The target was the anti-sigma-E factor ChrR from Cereibacter sphaeroides.

Target sequence: TIRHHVSDALLTAYAAGTLSEAFSLVVATHLSLCDECRARAGALDAVGGSLMEETAPVALSEGSLASVMAQLDRQIQRPAPARRADPRAPAPLADYVGRRLEDVRWRTLGGGVRQAILPTGGEAIARLLWIPGGQAVPDHGHRGLELTLVLQGAFRDETDRFGAGDIEIADQELEHTPVAERGLDCICLAATDAPLRFNSFLPKLVQPFFRI

Starting minibinder sequence: PDFDAEFEYLEGLMERVVEKANNSVLKDLAERFLKNMKMVYAYTVAEAEREIAADGSEANIKKYEDKLEKYFKIFAQQIHKQALELIAANERQ

The predicted pose of the binder on its target:
Amino acid sequence: TIRHHVSDALLTAYAAGTLSEAFSLVVATHLSLCDECRARAGALDAVGGSLMEETAPVALSEGSLASVMAQLDRQIQRPAPARRADPRAPAPLADYVGRRLEDVRWRTLGGGVRQAILPTGGEAIARLLWIPGGQAVPDHGHRGLELTLVLQGAFRDETDRFGAGDIEIADQELEHTPVAERGLDCICLAATDAPLRFNSFLPKLVQPFFRI
Amino acid sequence: PDFDAEFEYLEGLMERVVEKANNSVLKDLAERFLKNMKMVYAYTVAEAEREIAADGSEANIKKYEDKLEKYFKIFAQQIHKQALELIAANERQ
Repeated sequence: TIRHHVSDALLTAYAAGTLSEAFSLVVATHLSLCDECRARAGALDAVGGSLMEETAPVALSEGSLASVMAQLDRQIQRPAPARRADPRAPAPLADYVGRRLEDVRWRTLGGGVRQAILPTGGEAIARLLWIPGGQAVPDHGHRGLELTLVLQGAFRDETDRFGAGDIEIADQELEHTPVAERGLDCICLAATDAPLRFNSFLPKLVQPFFRI
Repeated sequence: PDFDAEFEYLEGLMERVVEKANNSVLKDLAERFLKNMKMVYAYTVAEAEREIAADGSEANIKKYEDKLEKYFKIFAQQIHKQALELIAANERQ
């Protein structure tokens, strides 16, 4: 049973189409596993779309939008390759990992822990973490928001357990020593934000409504 | 100032982003923002019409013109961002 869910703030940003690709991947993957959050997202679709008023935009340089659109138009549109999905990767994640989870570019972080950076655009970073049972998650200095979805196994922090389908929402000061449970290795999908990019128009737009 | 024409231009650009999206995450992100920008524009125009009918001063008219110009900048910025994400995704194929 999934016990840890996406916050209202993140779900609203997802529904409005304004989360970065990396965060949208994690949220979409959780929604593929969580009936409760999927229903919550559906309710927000019915009322979404009116929350931009408080955002302060950053002006684009002259001609930059036209240039990017011309570049997009010049790309040859290829059909997505047919692939056999890895059963450990829910459908949204399957587009990013290919045939098997072993085929992504894993790099060691020490202690048998492996990380693979997923190919998403923008400054937010999506990654897979593969943590041997019993091993502590290495501290990597994140600033701002980190979203961690468990795909397999579980990890624990001081008082909470996060098993398959659970999502942990963390800032840099509260989550110090999570440890993968003994037994099945813990596989997680995580996204991290750049600390100074929290001023994107959507987080500012929804802040008064979510008391954040 | 022809706000409808400018909105239709931006709407058309966002529709092209939706059409070009080739994975479910990027396509869903694009479709959600297209819906969002259409609702924001429609709501803001309706509000402007009501409020200017009640107070037709030059100051009030300018208030709503500035508000629409602000939203167009937000739309353009998001379209630009999503188009870049899609370009990068297409290059990784």

All structures and effects described here were predicted, and none was measured.

## Design 1: Asn36Phe and Lys73Ala

Asn36Phe in binder helix 2 and Lys73Ala in helix 3 together left computed binding about level with the starting design, which remained the parent. The phenylalanine gave up a hydrogen bond to the backbone of target Ala16 but reached the target's hydrophobic Val47, Leu51, Phe209 and Ile212. Binder Phe33 and Val40 meanwhile lost contact with target Met52, which may have offset that gain. Position 73 touched target Pro57 as either lysine or alanine.

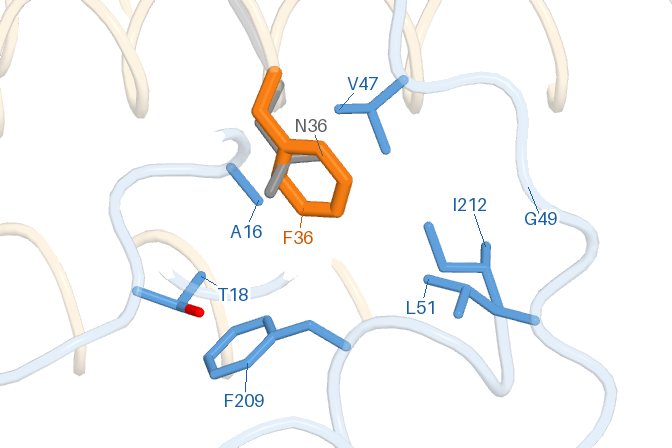
Asn36Phe, with the old side chain in gray, the new one in orange, and target residues including Ala16, Val47, Leu51, Phe209 and Ile212 in blue. These views use one predicted model apiece and draw its polar contacts as dashes; only those that persist from model to model count as bonds in the text.

## Design 2: Ala76Trp

Ala76Trp, in helix 3, was predicted to be tolerated and was not carried forward. The alanine had only grazed target Leu60 and Leu65, whereas the tryptophan lay against both. Binder Phe33 lost its contacts with target Gly17 and Met52, so better packing in one place may have cost packing in another.

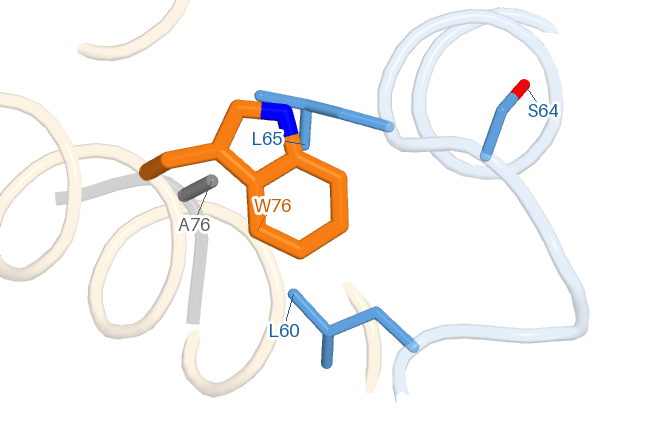
Ala76Trp beside target Leu60, Ser64 and Leu65.

## Design 3: Lys70Tyr

With Lys70Tyr in helix 3, the design ranked about the same as the parent, and lysine stayed. Both residues rested on target Pro57 and hydrogen-bonded to the target backbone, lysine at Glu53 and Thr55 and tyrosine at Glu54 and Thr55. They appeared to do much the same job.

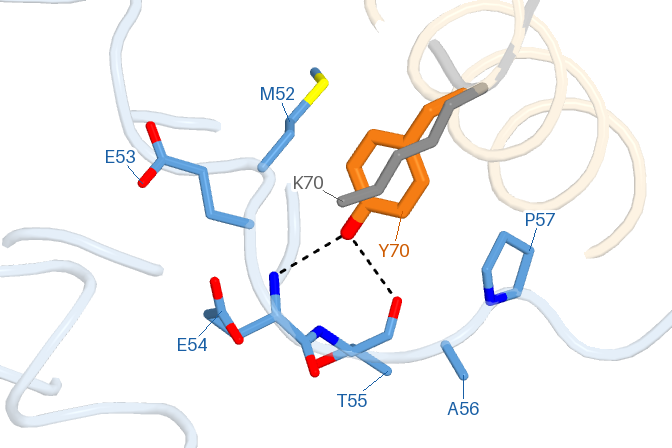
Lys70Tyr along the target stretch from Met52 to Pro57.

## Design 4: Ser24Pro and Leu29Asn

Predicted affinity increased with Ser24Pro and Leu29Asn, both in helix 2, and this design became the parent. The leucine had simply packed against target Gly17. Asparagine kept that contact and added hydrogen bonds to the backbone of target Gly17 and Leu19, pairing its amide with polar groups that the loop left available.

Proline replaced the serine's hydrogen bonds to target Asp95 with a packing contact, and its rigid ring may have suited the start of the helix. Neither change was tested alone, so the gain belonged to the pair.

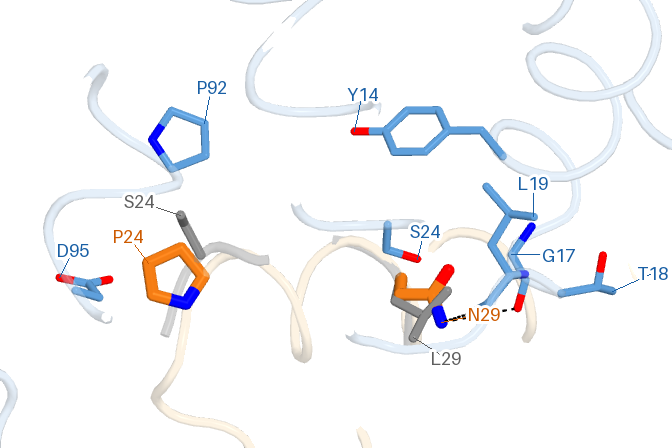
Leu29Asn and Ser24Pro with target residues including Gly17, Leu19 and Asp95.

## Design 5: Arg32Thr

Arg32Thr, in helix 2, was predicted to be damaging and was dropped. The arginine had lain against target Tyr14 and Ala15 and formed hydrogen bonds with Tyr14. The much shorter threonine touched target Ala16 and Gly17 instead, and binder Asn29 lost its bonds to the target loop. The long side chain probably both held Tyr14 and helped to position its neighbor.

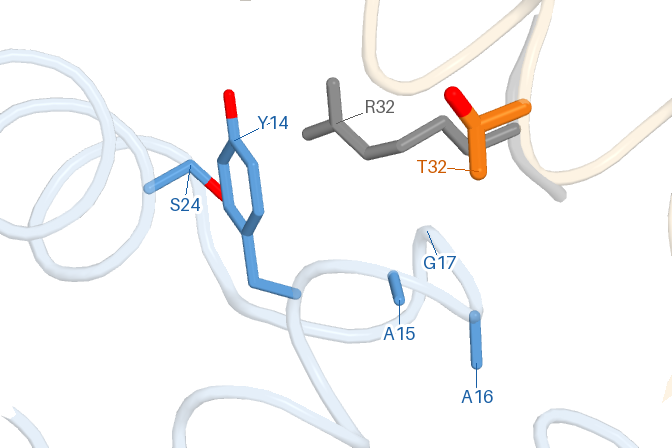
Arg32Thr near target Tyr14, Ala15, Ala16 and Gly17.

## Design 6: Lys81Glu

Computed binding hardly moved with Lys81Glu in helix 3, so the parent was retained. The lysine had touched target Ser20, while the glutamate found no lasting partner. That contact, and the sign of the charge here, seemed to matter little.

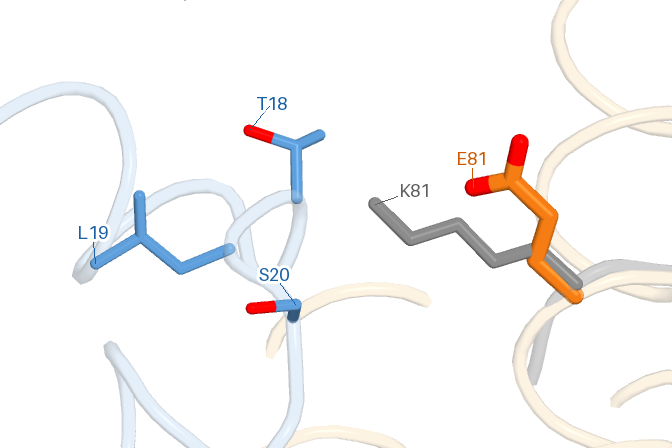
Lys81Glu beside target Thr18, Leu19 and Ser20.

## Design 7: Tyr43Glu

The design carrying Tyr43Glu in helix 2 ranked better and became the new parent. The tyrosine had made no consistent contact with the target, and the glutamate only brushed target Gly48. Elsewhere, binder Ile74 regained contact with target Thr55. These small differences did not clearly explain the improvement.

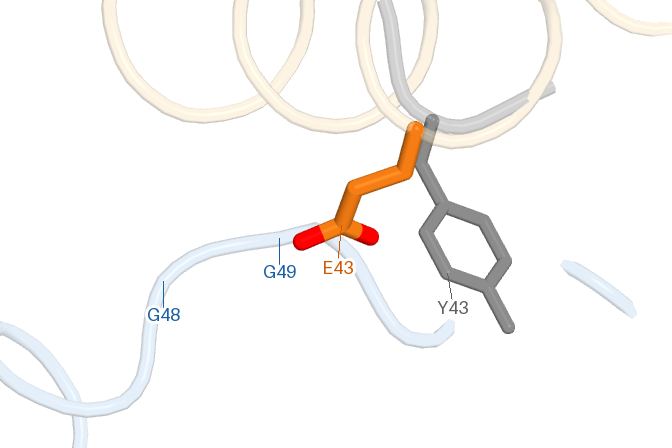
Tyr43Glu near target Gly48 and Gly49.

## Design 8: Asn22Thr and Asn36Leu

When Asn22Thr, in the loop after helix 1, was combined with Asn36Leu in helix 2, computed binding went down slightly. Neither was kept. Each asparagine had hydrogen-bonded to the target backbone, position 22 at Arg78 and position 36 at Ala16. The threonine made only glancing contact, and the leucine sat against target Ala16 and Gly48. The lost bonds may have accounted for the small decline, though the share of each change was unknown.

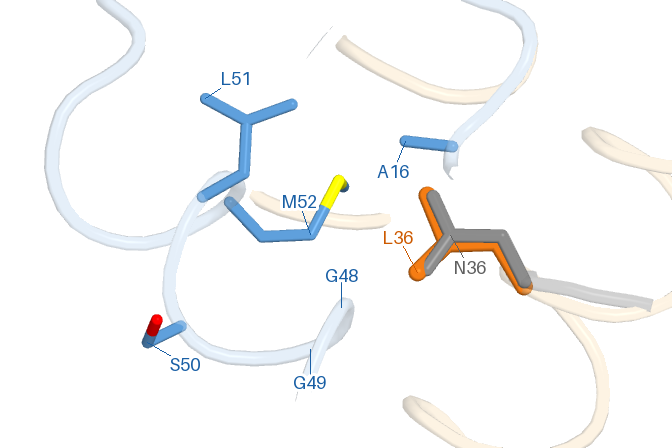
Asn36Leu with target Ala16 and the stretch from Gly48 to Met52.

## Design 9: Asn29Thr

Asn29Thr left predicted affinity essentially unchanged, and asparagine stayed. Threonine still touched target Gly17 but hydrogen-bonded to target Ser24 in place of the Gly17 and Leu19 backbone. Those particular backbone bonds therefore looked replaceable, at least by another small polar residue with a partner of its own.

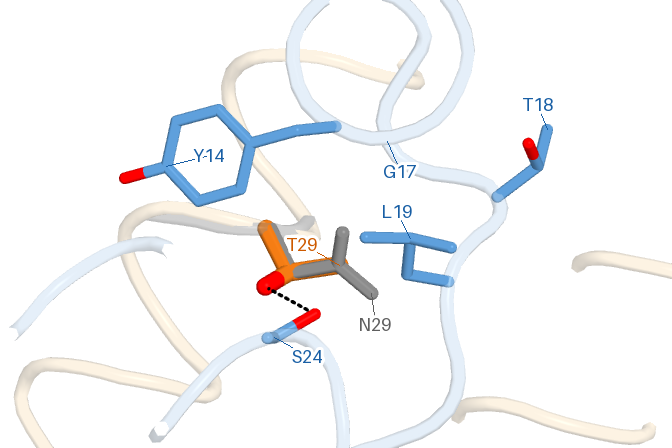
Asn29Thr among target Tyr14, Gly17, Thr18, Leu19 and Ser24.

## Design 10: Met39Gln and His80Leu

Met39Gln in helix 2 and His80Leu in helix 3 were predicted to be tolerated together, and the parent stood. Position 39 scarcely reached the target with either side chain. The histidine had nestled among target Leu60, Ser64, Leu65 and Val68, and the leucine kept only Leu65 and Val68. Partial coverage of this largely hydrophobic patch was apparently enough.

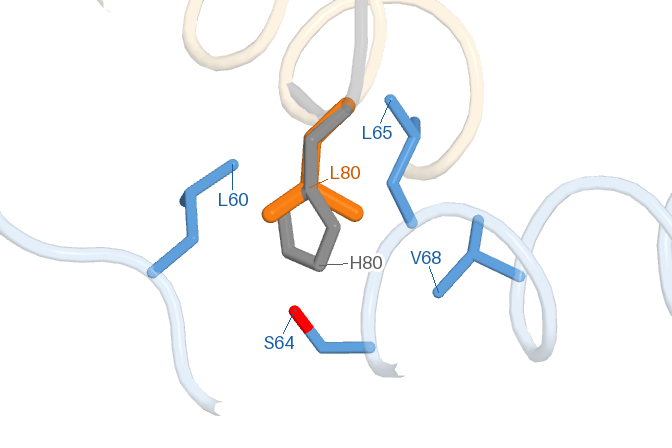
His80Leu with target Leu60, Ser64, Leu65 and Val68.

## Design 11: Leu86Val

Computed binding went up with Leu86Val in helix 3, which joined Ser24Pro, Leu29Asn and Tyr43Glu in the parent. Both leucine and valine packed against target Leu72, but with valine present, binder Val17 reached Leu72 as well. The smaller side chain may have let helices 1 and 3 close more snugly around that residue. The gain came even though binder Ile87 and Asn90 lost hydrogen bonds to target Gln75.

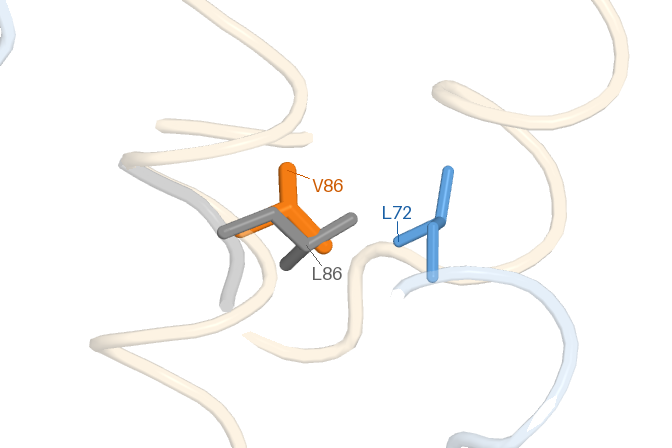
Leu86Val next to target Leu72.

## Design 12: His80Glu

His80Glu ranked level with the parent and was not adopted. The glutamate lost the histidine's contact with target Leu60 but stayed against Ser64, Leu65 and Val68, adding hydrogen bonds to Ser64 and the Leu65 backbone. These polar partners may have compensated for placing a charge beside hydrophobic residues.

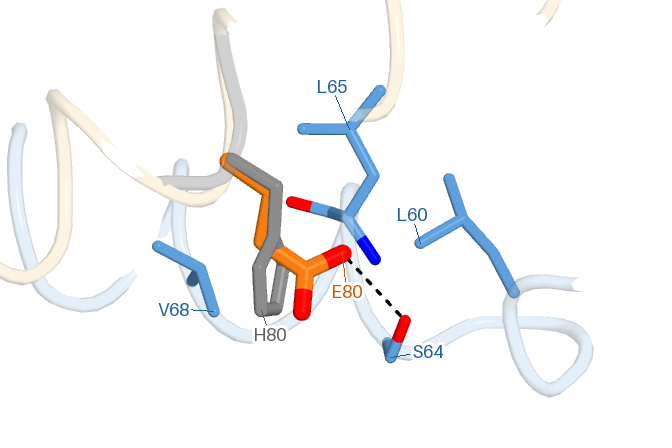
His80Glu facing target Leu60, Ser64, Leu65 and Val68.

## Design 13: Phe33Leu and His80Met

Pairing Phe33Leu in helix 2 with His80Met decreased predicted affinity, and both were discarded. The phenylalanine had spanned target Gly17, Thr18 and Met52, whereas leucine reached only Gly17. Methionine kept all of the histidine's packing partners. The loss of the aromatic ring was thus the likelier cause, although this design did not isolate it.

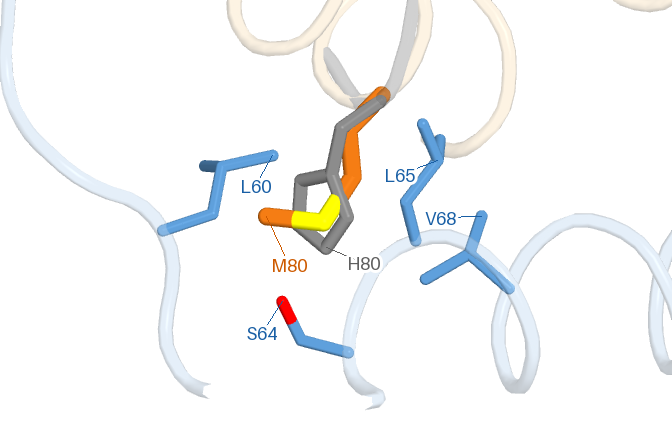
His80Met with target Leu60, Ser64, Leu65 and Val68.

## Design 14: Lys20Tyr

Lys20Tyr, in helix 1, made little difference to computed binding, and lysine was retained. The tyrosine preserved the packing against target Leu72 and Asp73 but not the hydrogen bonds to the backbone of target Asp73 and Gln75. This suggested that those bonds were dispensable.

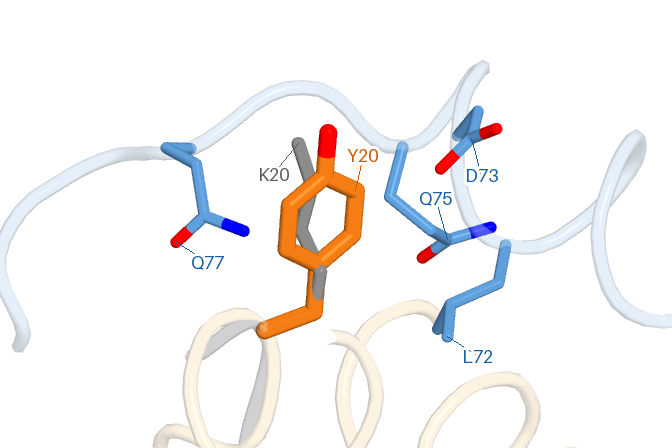
Lys20Tyr near target Leu72, Asp73, Gln75 and Gln77.

## Design 15: Met39Arg

Predicted affinity held steady with Met39Arg, so the parent did not change. The methionine had touched target Ala46, while arginine formed a salt bridge with target Asp45 and a hydrogen bond to its backbone. Surface ion pairs often yield little because both partners must shed water, which may have been the case here.

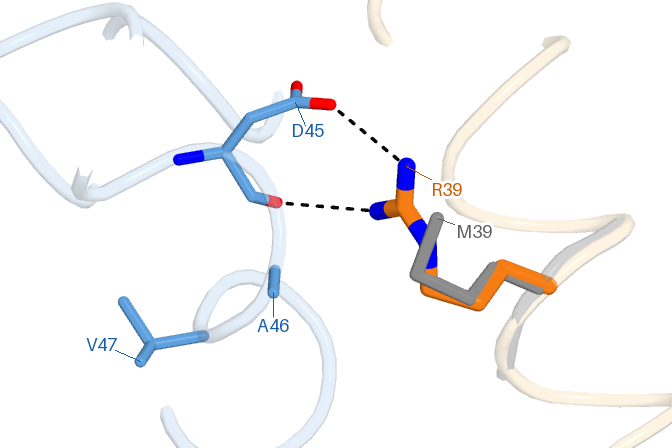
Met39Arg beside target Asp45, Ala46 and Val47.

## Design 16: His80Leu

On its own, His80Leu was predicted to be tolerated, and it was not carried forward. The leucine lay against target Leu60, Leu65 and Val68, giving up only Ser64. With histidine, glutamate and leucine all ranking alike, binder position 80 appeared undemanding despite its close contact with the target.

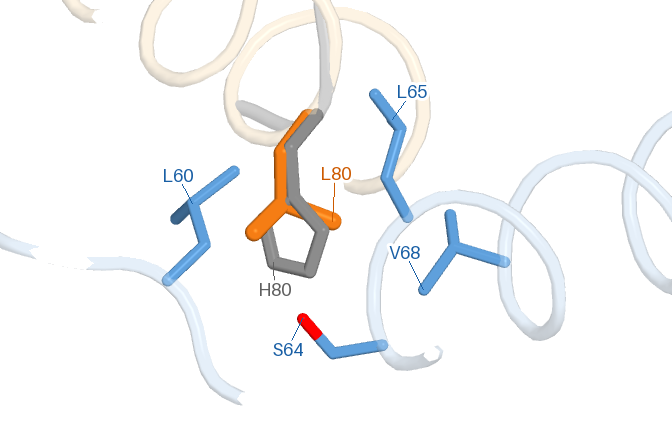
His80Leu alongside target Leu60, Ser64, Leu65 and Val68.

## Design 17: Phe33Leu and Gln78Ser

Phe33Leu combined with Gln78Ser in helix 3 ranked worse than the parent and was set aside. Leucine again lost the ring's contacts with target Thr18 and Met52, and the short serine lost the glutamine's hydrogen bond to the backbone of target Gly17. Binder Asn29 also lost its bond to Gly17, as it had in design 13. The shared Phe33Leu change was the likeliest explanation for both declines, but Gln78Ser could have contributed here.

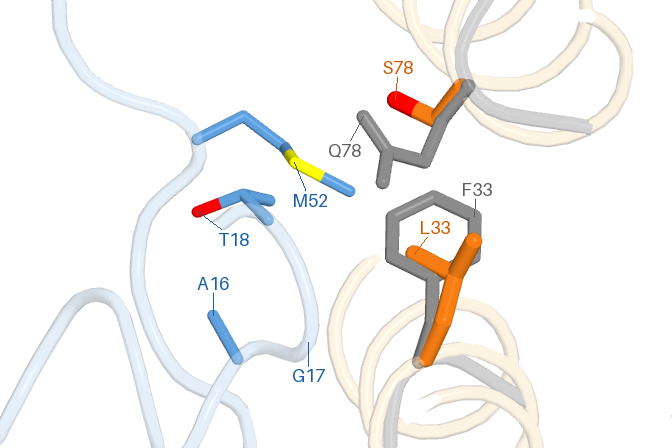
Phe33Leu and Gln78Ser with target Ala16, Gly17, Thr18 and Met52.

## Design 18: Ile87Leu

Ile87Leu, late in helix 3, had no clear effect on computed binding, and isoleucine stayed. Both isomers packed against target Gln71, Leu72 and Gln75, and the leucine's backbone added a hydrogen bond to Gln75. The site seemed indifferent to where the side chain branched.

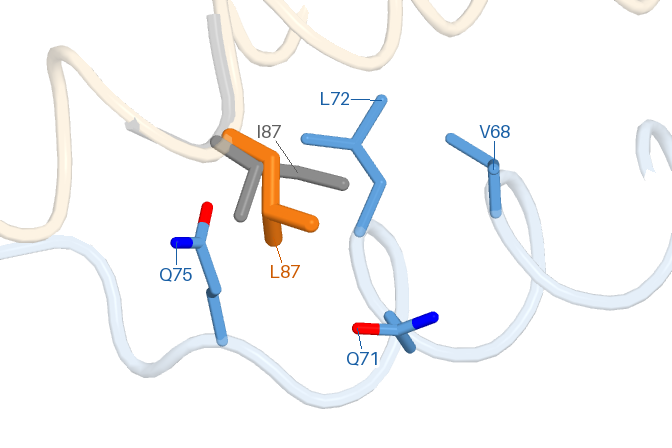
Ile87Leu near target Val68, Gln71, Leu72 and Gln75.

## The final design and what the predictions favored

Design 11 was the best overall, carrying Ser24Pro, Leu29Asn, Tyr43Glu and Leu86Val. It ranked far better than the starting design, and its interface was predicted with confidence.

Final minibinder sequence: PDFDAEFEYLEGLMERVVEKANNPVLKDNAERFLKNMKMVYAETVAEAEREIAADGSEANIKKYEDKLEKYFKIFAQQIHKQALEVIAANERQ

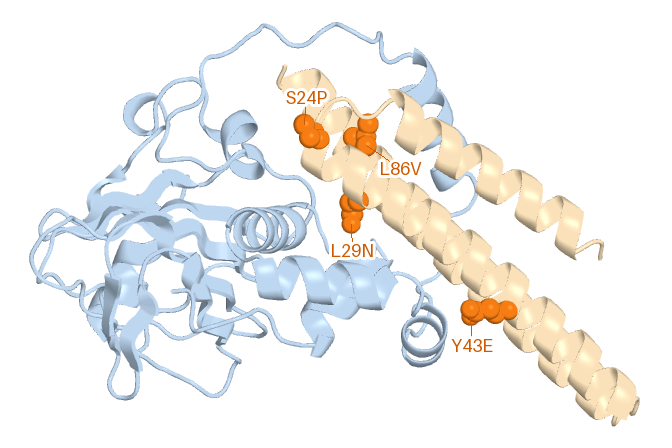
The final complex, with the target in pale blue, the binder in pale orange and the side chains that differ from the start as orange spheres.

The clearest preferences lay opposite target Tyr14 to Leu19 and Met52. There the predictions favored a long, hydrogen-bonding arginine at binder position 32 and, judging from paired changes, an aromatic phenylalanine at 33 to bridge the target loop and Met52. Asparagine at 29 was predicted to be advantageous together with proline at 24, and threonine served about as well at 29.

Against target Leu65, Val68, Met69 and Leu72, the modelled interface used the binder's hydrophobic Leu13, Val17, Ile79, Leu84, Val86 and Ile87, with compact valine favored over leucine at 86. At the edge of the interface, glutamate was favored over tyrosine at binder position 43, for no evident reason. Binder positions 20, 39, 70, 80 and 81 accepted quite different side chains.

The predictions argued against shortening binder Arg32 or Phe33 and, more weakly, against replacing both Asn22 and Asn36. Extra aromatic bulk at 36 or 76 and a new salt bridge from 39 added local contacts, but the designs carrying them gained no predicted affinity.